The starting design is a 63-residue minibinder with this sequence: QRRARIAFRPNEITREELKEKLKEFVENGASPKKAEAILEIWEEMKGKYDMGMVVDDSPYYPN

Its target is a pyridoxamine 5'-phosphate oxidase N-terminal domain-containing protein from a Patescibacteria bacterium: MNLSKQQQDTILRASSKALATYSDIHGLNVVPVSTINMVNHHVVLCNYFMNKTHENIVHDHHVALACWSDGCGIQMKGTAQYHESGDLFEHMREGVARIHPERTLRGIIVITVDHIFDISLPNGV

Structure prediction before any mutation:
């Protein structure tokens, strides 16, 4: 689905981000996320240090991502594709090598968003 | 405390706007080398399909 300009702004402004995954192997798993890109209405995350999260995604593509700061927030639910090759992955690996030379980009998580929920504090302030 | 982070729309930001954001990023604790890398990547990728980019200088996730 297409992200609205306001939904994109909420993601960009968010200082806190958490990714939830599940599989029969590891159960529920929740990890913090720092690097996020938005490419052609897909949310793209970097796998630097993931283990259970990565394994969950390859066994069950359903994910949820929350992004929030200062009483504003968005929850996204969708499906994730994991890539270790291809044009987008190589582009991001080159950027990561320059920005975070101490890290190795193991793969990217490309999320197709199916549902979006506003999780901001109630309007009225 | 506040951590250094930068967020922008690569296809909508001007060079001068990005330089201002990168100056704040460094003032908030990011290394100048990281700021230089972000600018170089932006120069190479502008006009590409990226709609938003976030770099957060958080060293750890304690959980």

The binder's second strand pairs with the backbone of target Ile36 and Met38. Its first strand and the following loop lie against target Lys5, Gln8, Asp9 and Leu12, while its second helix covers target His91, Gly95, Arg98 and Ile99. All structures and outcomes here are computed, and none is confirmed by experiment. Each variant is made from, and compared with, the working design, meaning the best so far. Substitutions are always in the binder.

Problem: What do the loop substitutions Arg9→Lys and Glu12→Gln do?

Solution: Predicted binding is much weaker. Binder Arg9 forms a salt bridge with target Asp9 and hydrogen bonds nearby, while binder Glu12 pairs with target Lys5. Lysine offers fewer hydrogen-bonding groups and glutamine has no charge, which may explain why the variant cannot be placed reliably.

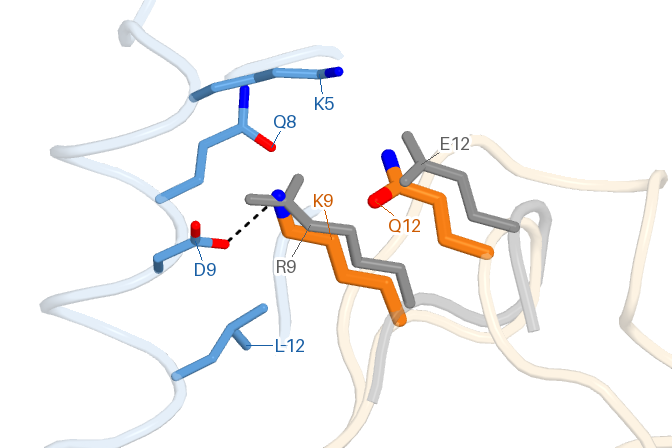
Arg9→Lys and Glu12→Gln, old side chains gray and new orange, with target Lys5, Gln8, Asp9 and Leu12 in blue. Only one of the repeated predictions is pictured each time, with dashes for its possible hydrogen bonds; a bond that most other predictions lack is treated as absent in the text.

Problem: How does Arg9→Leu fare with Met51→Glu in the second strand?

Solution: Predicted binding weakens sharply, and the pose is uncertain. Leucine cannot reproduce arginine's polar contacts, and glutamate puts charge where methionine rests on target Met38, Asn40 and His41. Either could be responsible.

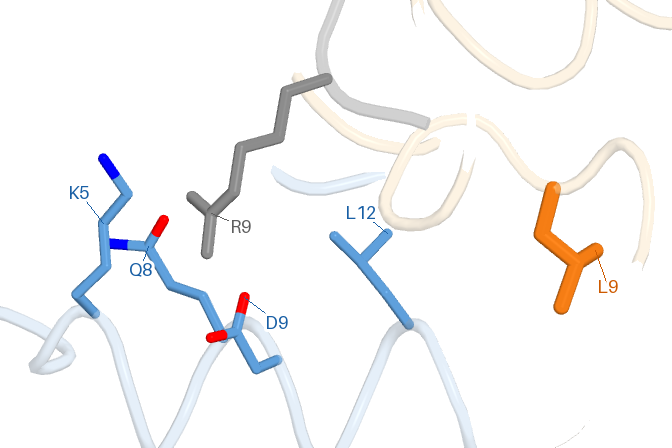
Arg9→Leu overlaid on the earlier pose, with target Lys5, Gln8, Asp9 and Leu12.

Problem: What follows from Arg5→Trp in the first strand, Glu12→Asp, and Glu44→Lys in the second helix?

Solution: Predicted binding is weaker. Tryptophan lies against target Arg13 but lacks arginine's hydrogen bonds to the backbone of target Leu12 and Ala14. Aspartate keeps the salt bridge to target Lys5, whereas lysine loses the one to target Arg98.

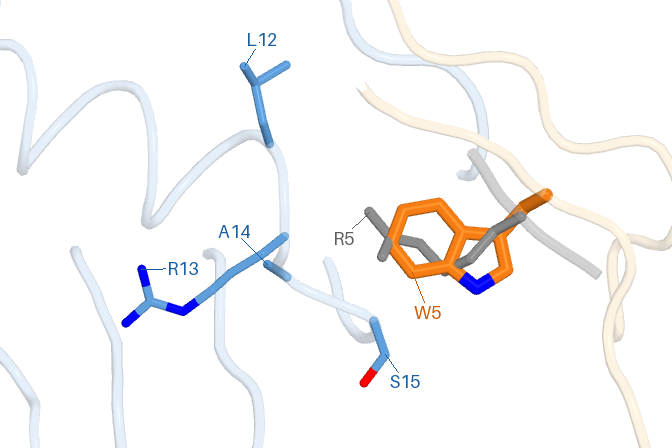
Arg5→Trp with target Leu12, Arg13, Ala14 and Ser15.

Problem: What does Arg2→Pro do in the N-terminal loop?

Solution: Predicted binding is stronger, and Pro2 enters the working design. Neither residue touches the target consistently, so contacts do not explain the gain.

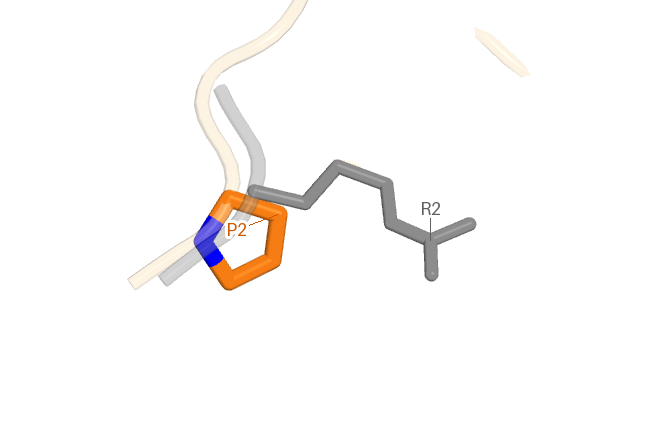
Arg2→Pro, with no target residue nearby.

Problem: How does Gly52→Ile affect the design's second strand?

Solution: It weakens predicted binding. Isoleucine keeps the backbone bond to target Met38 and adds packing against target Gln8, Leu12 and Met38. However, binder Met51 loses its own backbone bond there, suggesting that the bulk disturbs strand pairing.

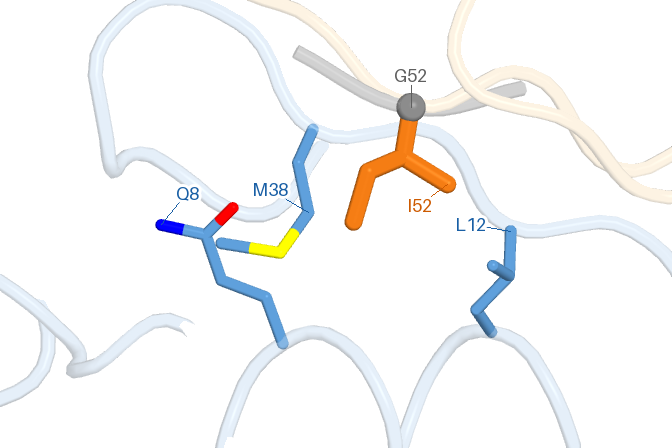
Gly52→Ile with target Gln8, Leu12 and Met38.

Problem: What happens when Met51→Asn accompanies Tyr61→Val and Asn63→Tyr in the C-terminal tail?

Solution: Predicted binding is far weaker, with no dependable pose. The original residues supply strand packing, contact with target Phe49, and backbone bonds to target Lys52 and Thr53, respectively. Their contributions cannot be separated here.

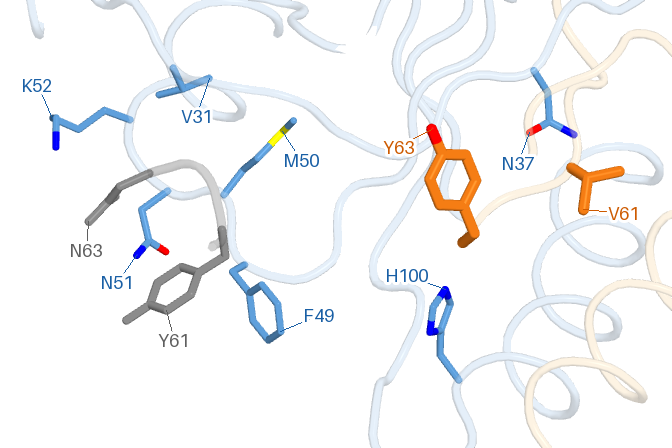
Asn63→Tyr and Tyr61→Val overlaid on the earlier pose, near target Phe49, Met50, Asn51 and Lys52.

Problem: How does Gly52→Val fare?

Solution: The variant is predicted to bind more weakly. Valine retains the backbone pairing and adds contact with target Leu12 and Met38. Losses elsewhere, including binder Arg3's hydrogen bond to target Ser15, may outweigh this.

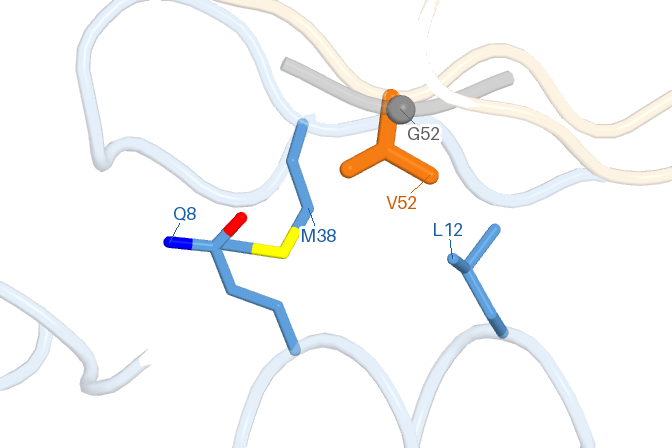
Gly52→Val with target Gln8, Leu12 and Met38.

Problem: What does Ala7→Glu do in the first strand?

Solution: Predicted binding becomes much weaker. Both side chains touch target Leu12, so the likely cost is a charge held against a nonpolar surface without a partner.

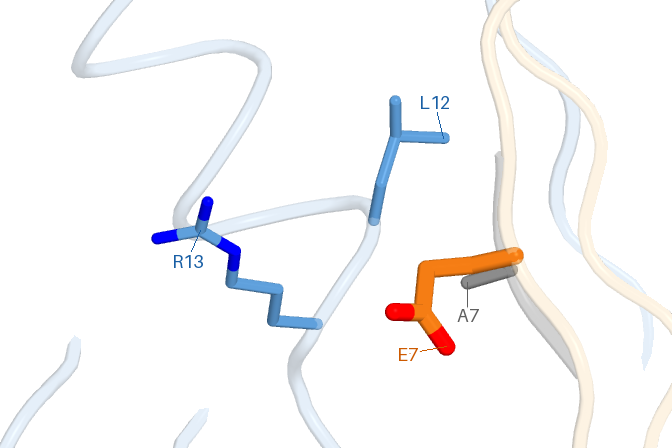
Ala7→Glu with target Leu12 and Arg13.

Problem: What is the effect of Lys34→Leu in the second helix?

Solution: Much weaker binding is predicted, and no clear placement emerges. Lysine rests against target Ile99, which should also suit leucine, so this contact leaves the loss unexplained.

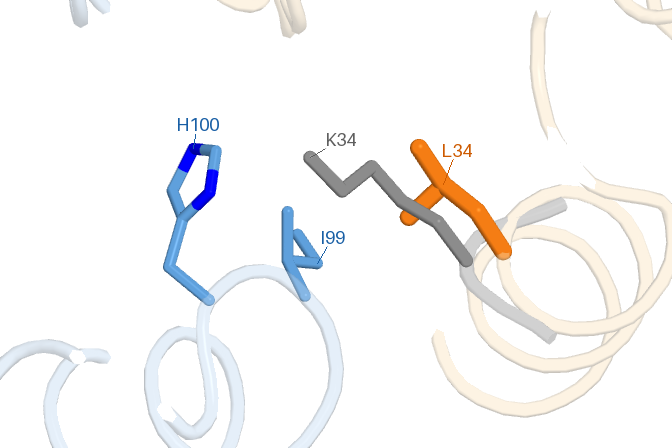
Lys34→Leu with target Ile99 and His100.

Problem: How does Arg5→His compare with the working design?

Solution: Its predicted binding is weaker. Histidine touches target Arg13 and keeps the hydrogen bond to target Ala14, but loses that to target Leu12, perhaps for lack of reach. Binder Met51 also loses its backbone pairing.

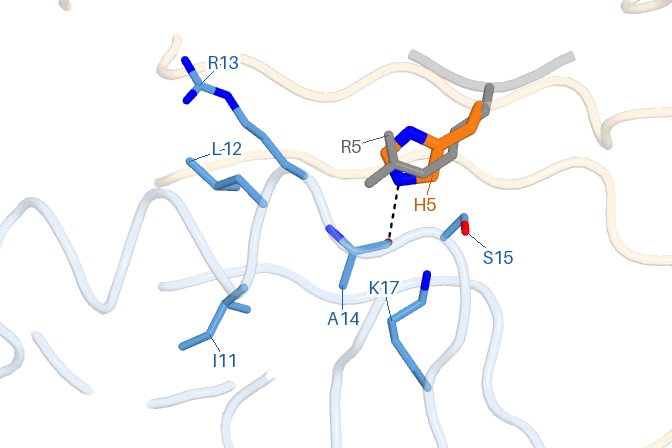
Arg5→His near target Leu12, Arg13, Ala14 and Lys17.

Problem: What do Ala7→Glu and Gly52→Val do together?

Solution: Predicted binding is stronger, although each alone weakens it, and both join the working design. Glutamate now forms a salt bridge with target Arg13, despite lying near target Asp9, while valine covers target Leu12 and Met38. Binder Tyr49 gains hydrogen bonds to target Leu88 and His91. The pair plausibly settles the strands so that the new charge finds a partner.

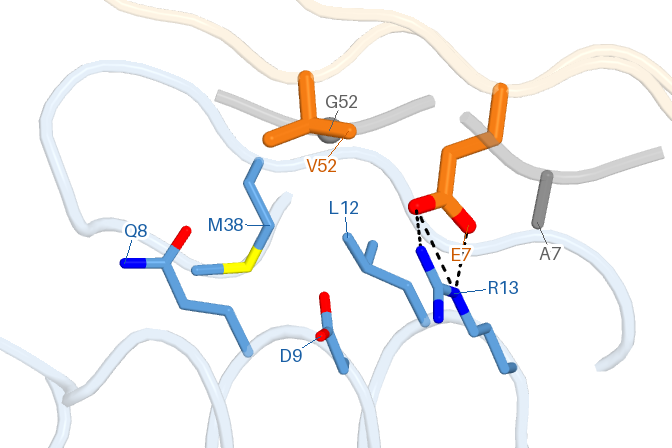
Gly52→Val and Ala7→Glu with target Gln8, Asp9, Leu12, Arg13 and Met38.

Problem: What comes of Arg3→Tyr in the N-terminal loop, with Ile41→Val and Met45→Leu in the second helix?

Solution: Predicted binding strengthens, and all three are kept. Position 3 makes no lasting contact before or after. Valine still meets target Gly95, Arg98 and Ile99, and leucine still meets target His91. A better nonpolar fit is possible, but the contacts single out no cause.

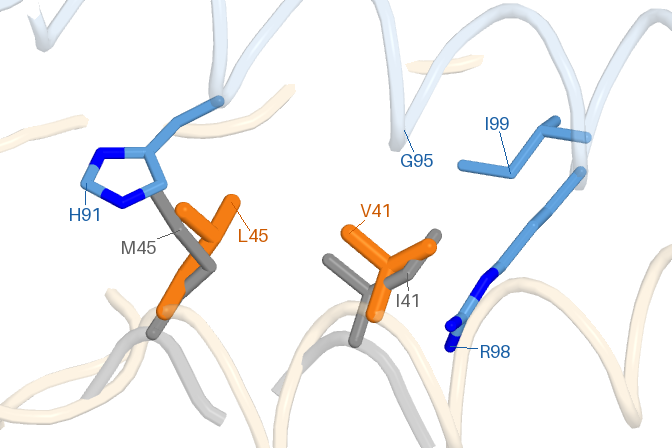
Ile41→Val and Met45→Leu with target His91, Gly95, Arg98 and Ile99.

Problem: What does Asn28→Arg do in the first helix?

Solution: Predicted binding is essentially unchanged. Neither side chain engages the target, and the working design keeps Asn28.

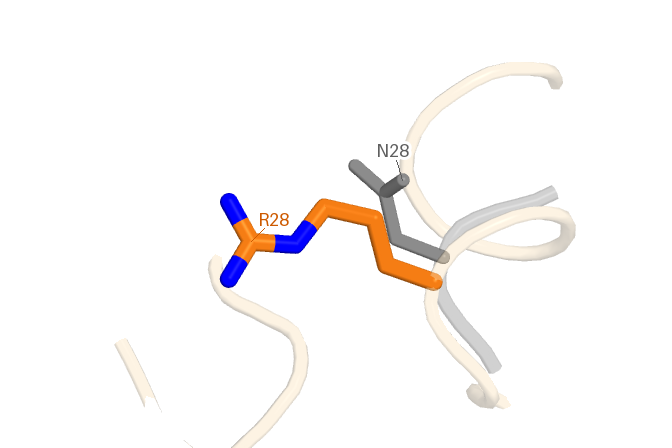
Asn28→Arg, with no target residue nearby.

Problem: How does Ala4→Pro fare in the N-terminal loop?

Solution: It gives stronger predicted binding and is carried forward. Neither residue holds a target contact, though proline may stiffen the loop. At the binder's other end, Tyr61 replaces Tyr60 against target Phe49 and Arg103 and also reaches target Tyr48.

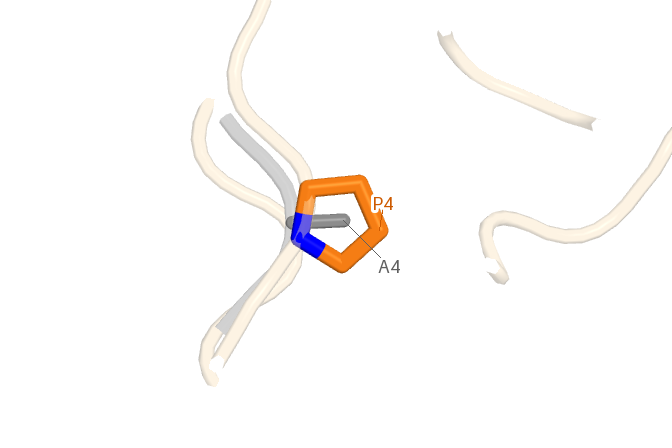
Ala4→Pro, with no target residue nearby.

Problem: What results from combining Arg9→Ile, Val41→Leu and Val52→Ile?

Solution: Predicted binding is far weaker. Binder position 9 loses its hydrogen bond to target Gln8, and position 41 its packing against target Arg98. Binder Ile52 adds contact with target Gln8, apparently without compensating.

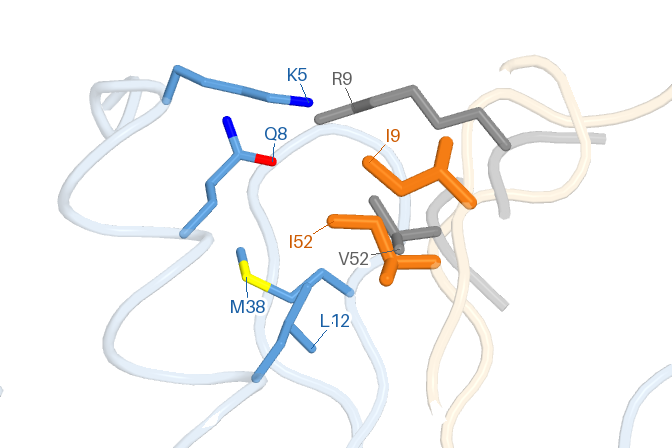
Val52→Ile and Arg9→Ile with target Lys5, Gln8, Leu12 and Met38.

Problem: What does Glu7→Leu do alongside the tail substitutions Ser58→Lys and Pro62→Val?

Solution: Predicted binding weakens greatly, and the binder shifts. Leucine gives up the salt bridge to target Arg13, and lysine loses serine's backbone hydrogen bond to target Arg103. Valine trades proline's contacts with target Pro32 and Ser34 for target Val31, Met50 and Asn51. Any of these may contribute.

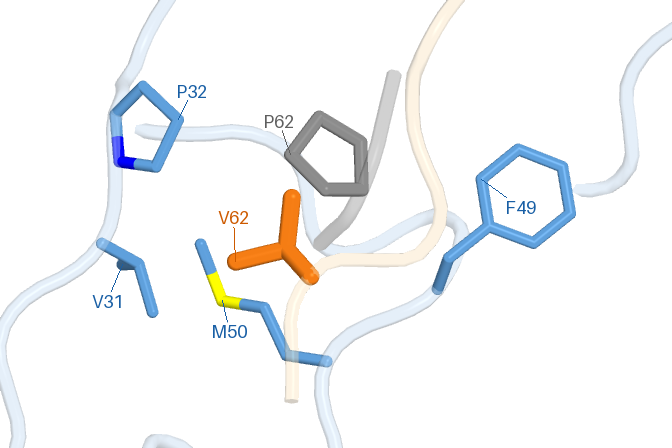
Pro62→Val, binders superimposed, with target Val31, Pro32, Phe49 and Met50.

Problem: How does the design respond to Arg5→Glu, Tyr49→Thr in a loop, and Asp56→Ser in the second strand?

Solution: Predicted binding is much weaker, leaving no trustworthy pose. Glutamate cannot donate arginine's hydrogen bond to target Leu12, and threonine is probably too short to span target Val39, Leu88 and His91 as tyrosine does. Binder Asp56 only grazes the target.

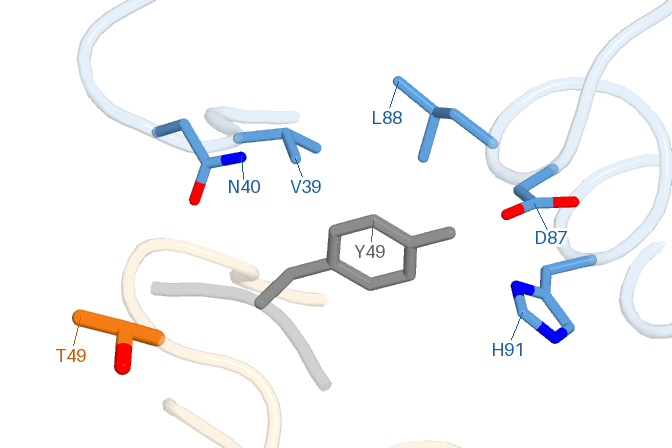
Tyr49→Thr overlaid on the earlier pose, near target Val39, Leu88 and His91.

Problem: What does Tyr49→Phe do by itself?

Solution: It makes predicted binding far weaker. The ring still finds ample packing, but the hydrogen bonds to target His91 and the backbone of target Leu88 disappear, and the binder moves. Since only a hydroxyl is removed, that group probably anchors the pose.

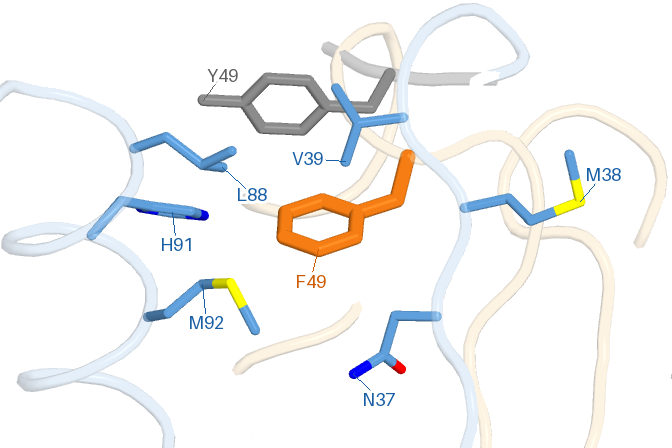
Tyr49→Phe, binders superimposed, near target Asn37, Val39, Leu88, His91 and Met92.

The best design carries Arg2→Pro, Arg3→Tyr, Ala4→Pro, Ala7→Glu, Ile41→Val, Met45→Leu and Gly52→Val. Its predicted binding is far stronger than the starting design's, and its interface is modelled with confidence.

Its sequence is: QPYPRIEFRPNEITREELKEKLKEFVENGASPKKAEAILEVWEELKGKYDMVMVVDDSPYYPN

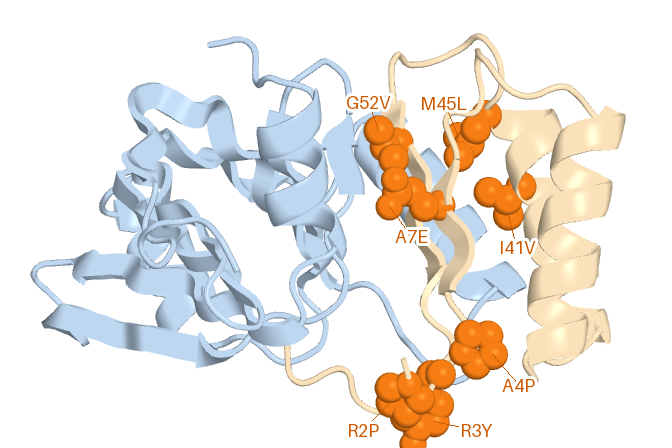
The final complex, target pale blue and binder pale orange, with side chains that differ from the start as orange spheres.

Against this target, the predictions favor a binder strand paired with the backbone around target Met38, flanked by specific polar contacts. Binder Val52 covers target Leu12 and Met38 while binder Glu7 pairs with target Arg13, and these substitutions help only together. Binder position 49 needs tyrosine's hydroxyl beside target Leu88 and His91. Nonpolar Val41 and Leu45 on the binder suit the target helix running from His91 to Ile99, while binder Tyr61 and Pro62 seat the tail against target Phe49 and Pro32. Prolines at binder positions 2 and 4 help without direct contact.

The predictions also favor keeping the binder's Lys34 and its long hydrogen-bond donors Arg5 and Arg9, although Arg9 is only ever changed in combination. They argue against an unpaired charge beside target Leu12, enlarging binder position 52 on its own, and trading hydrogen bonds for extra nonpolar contact.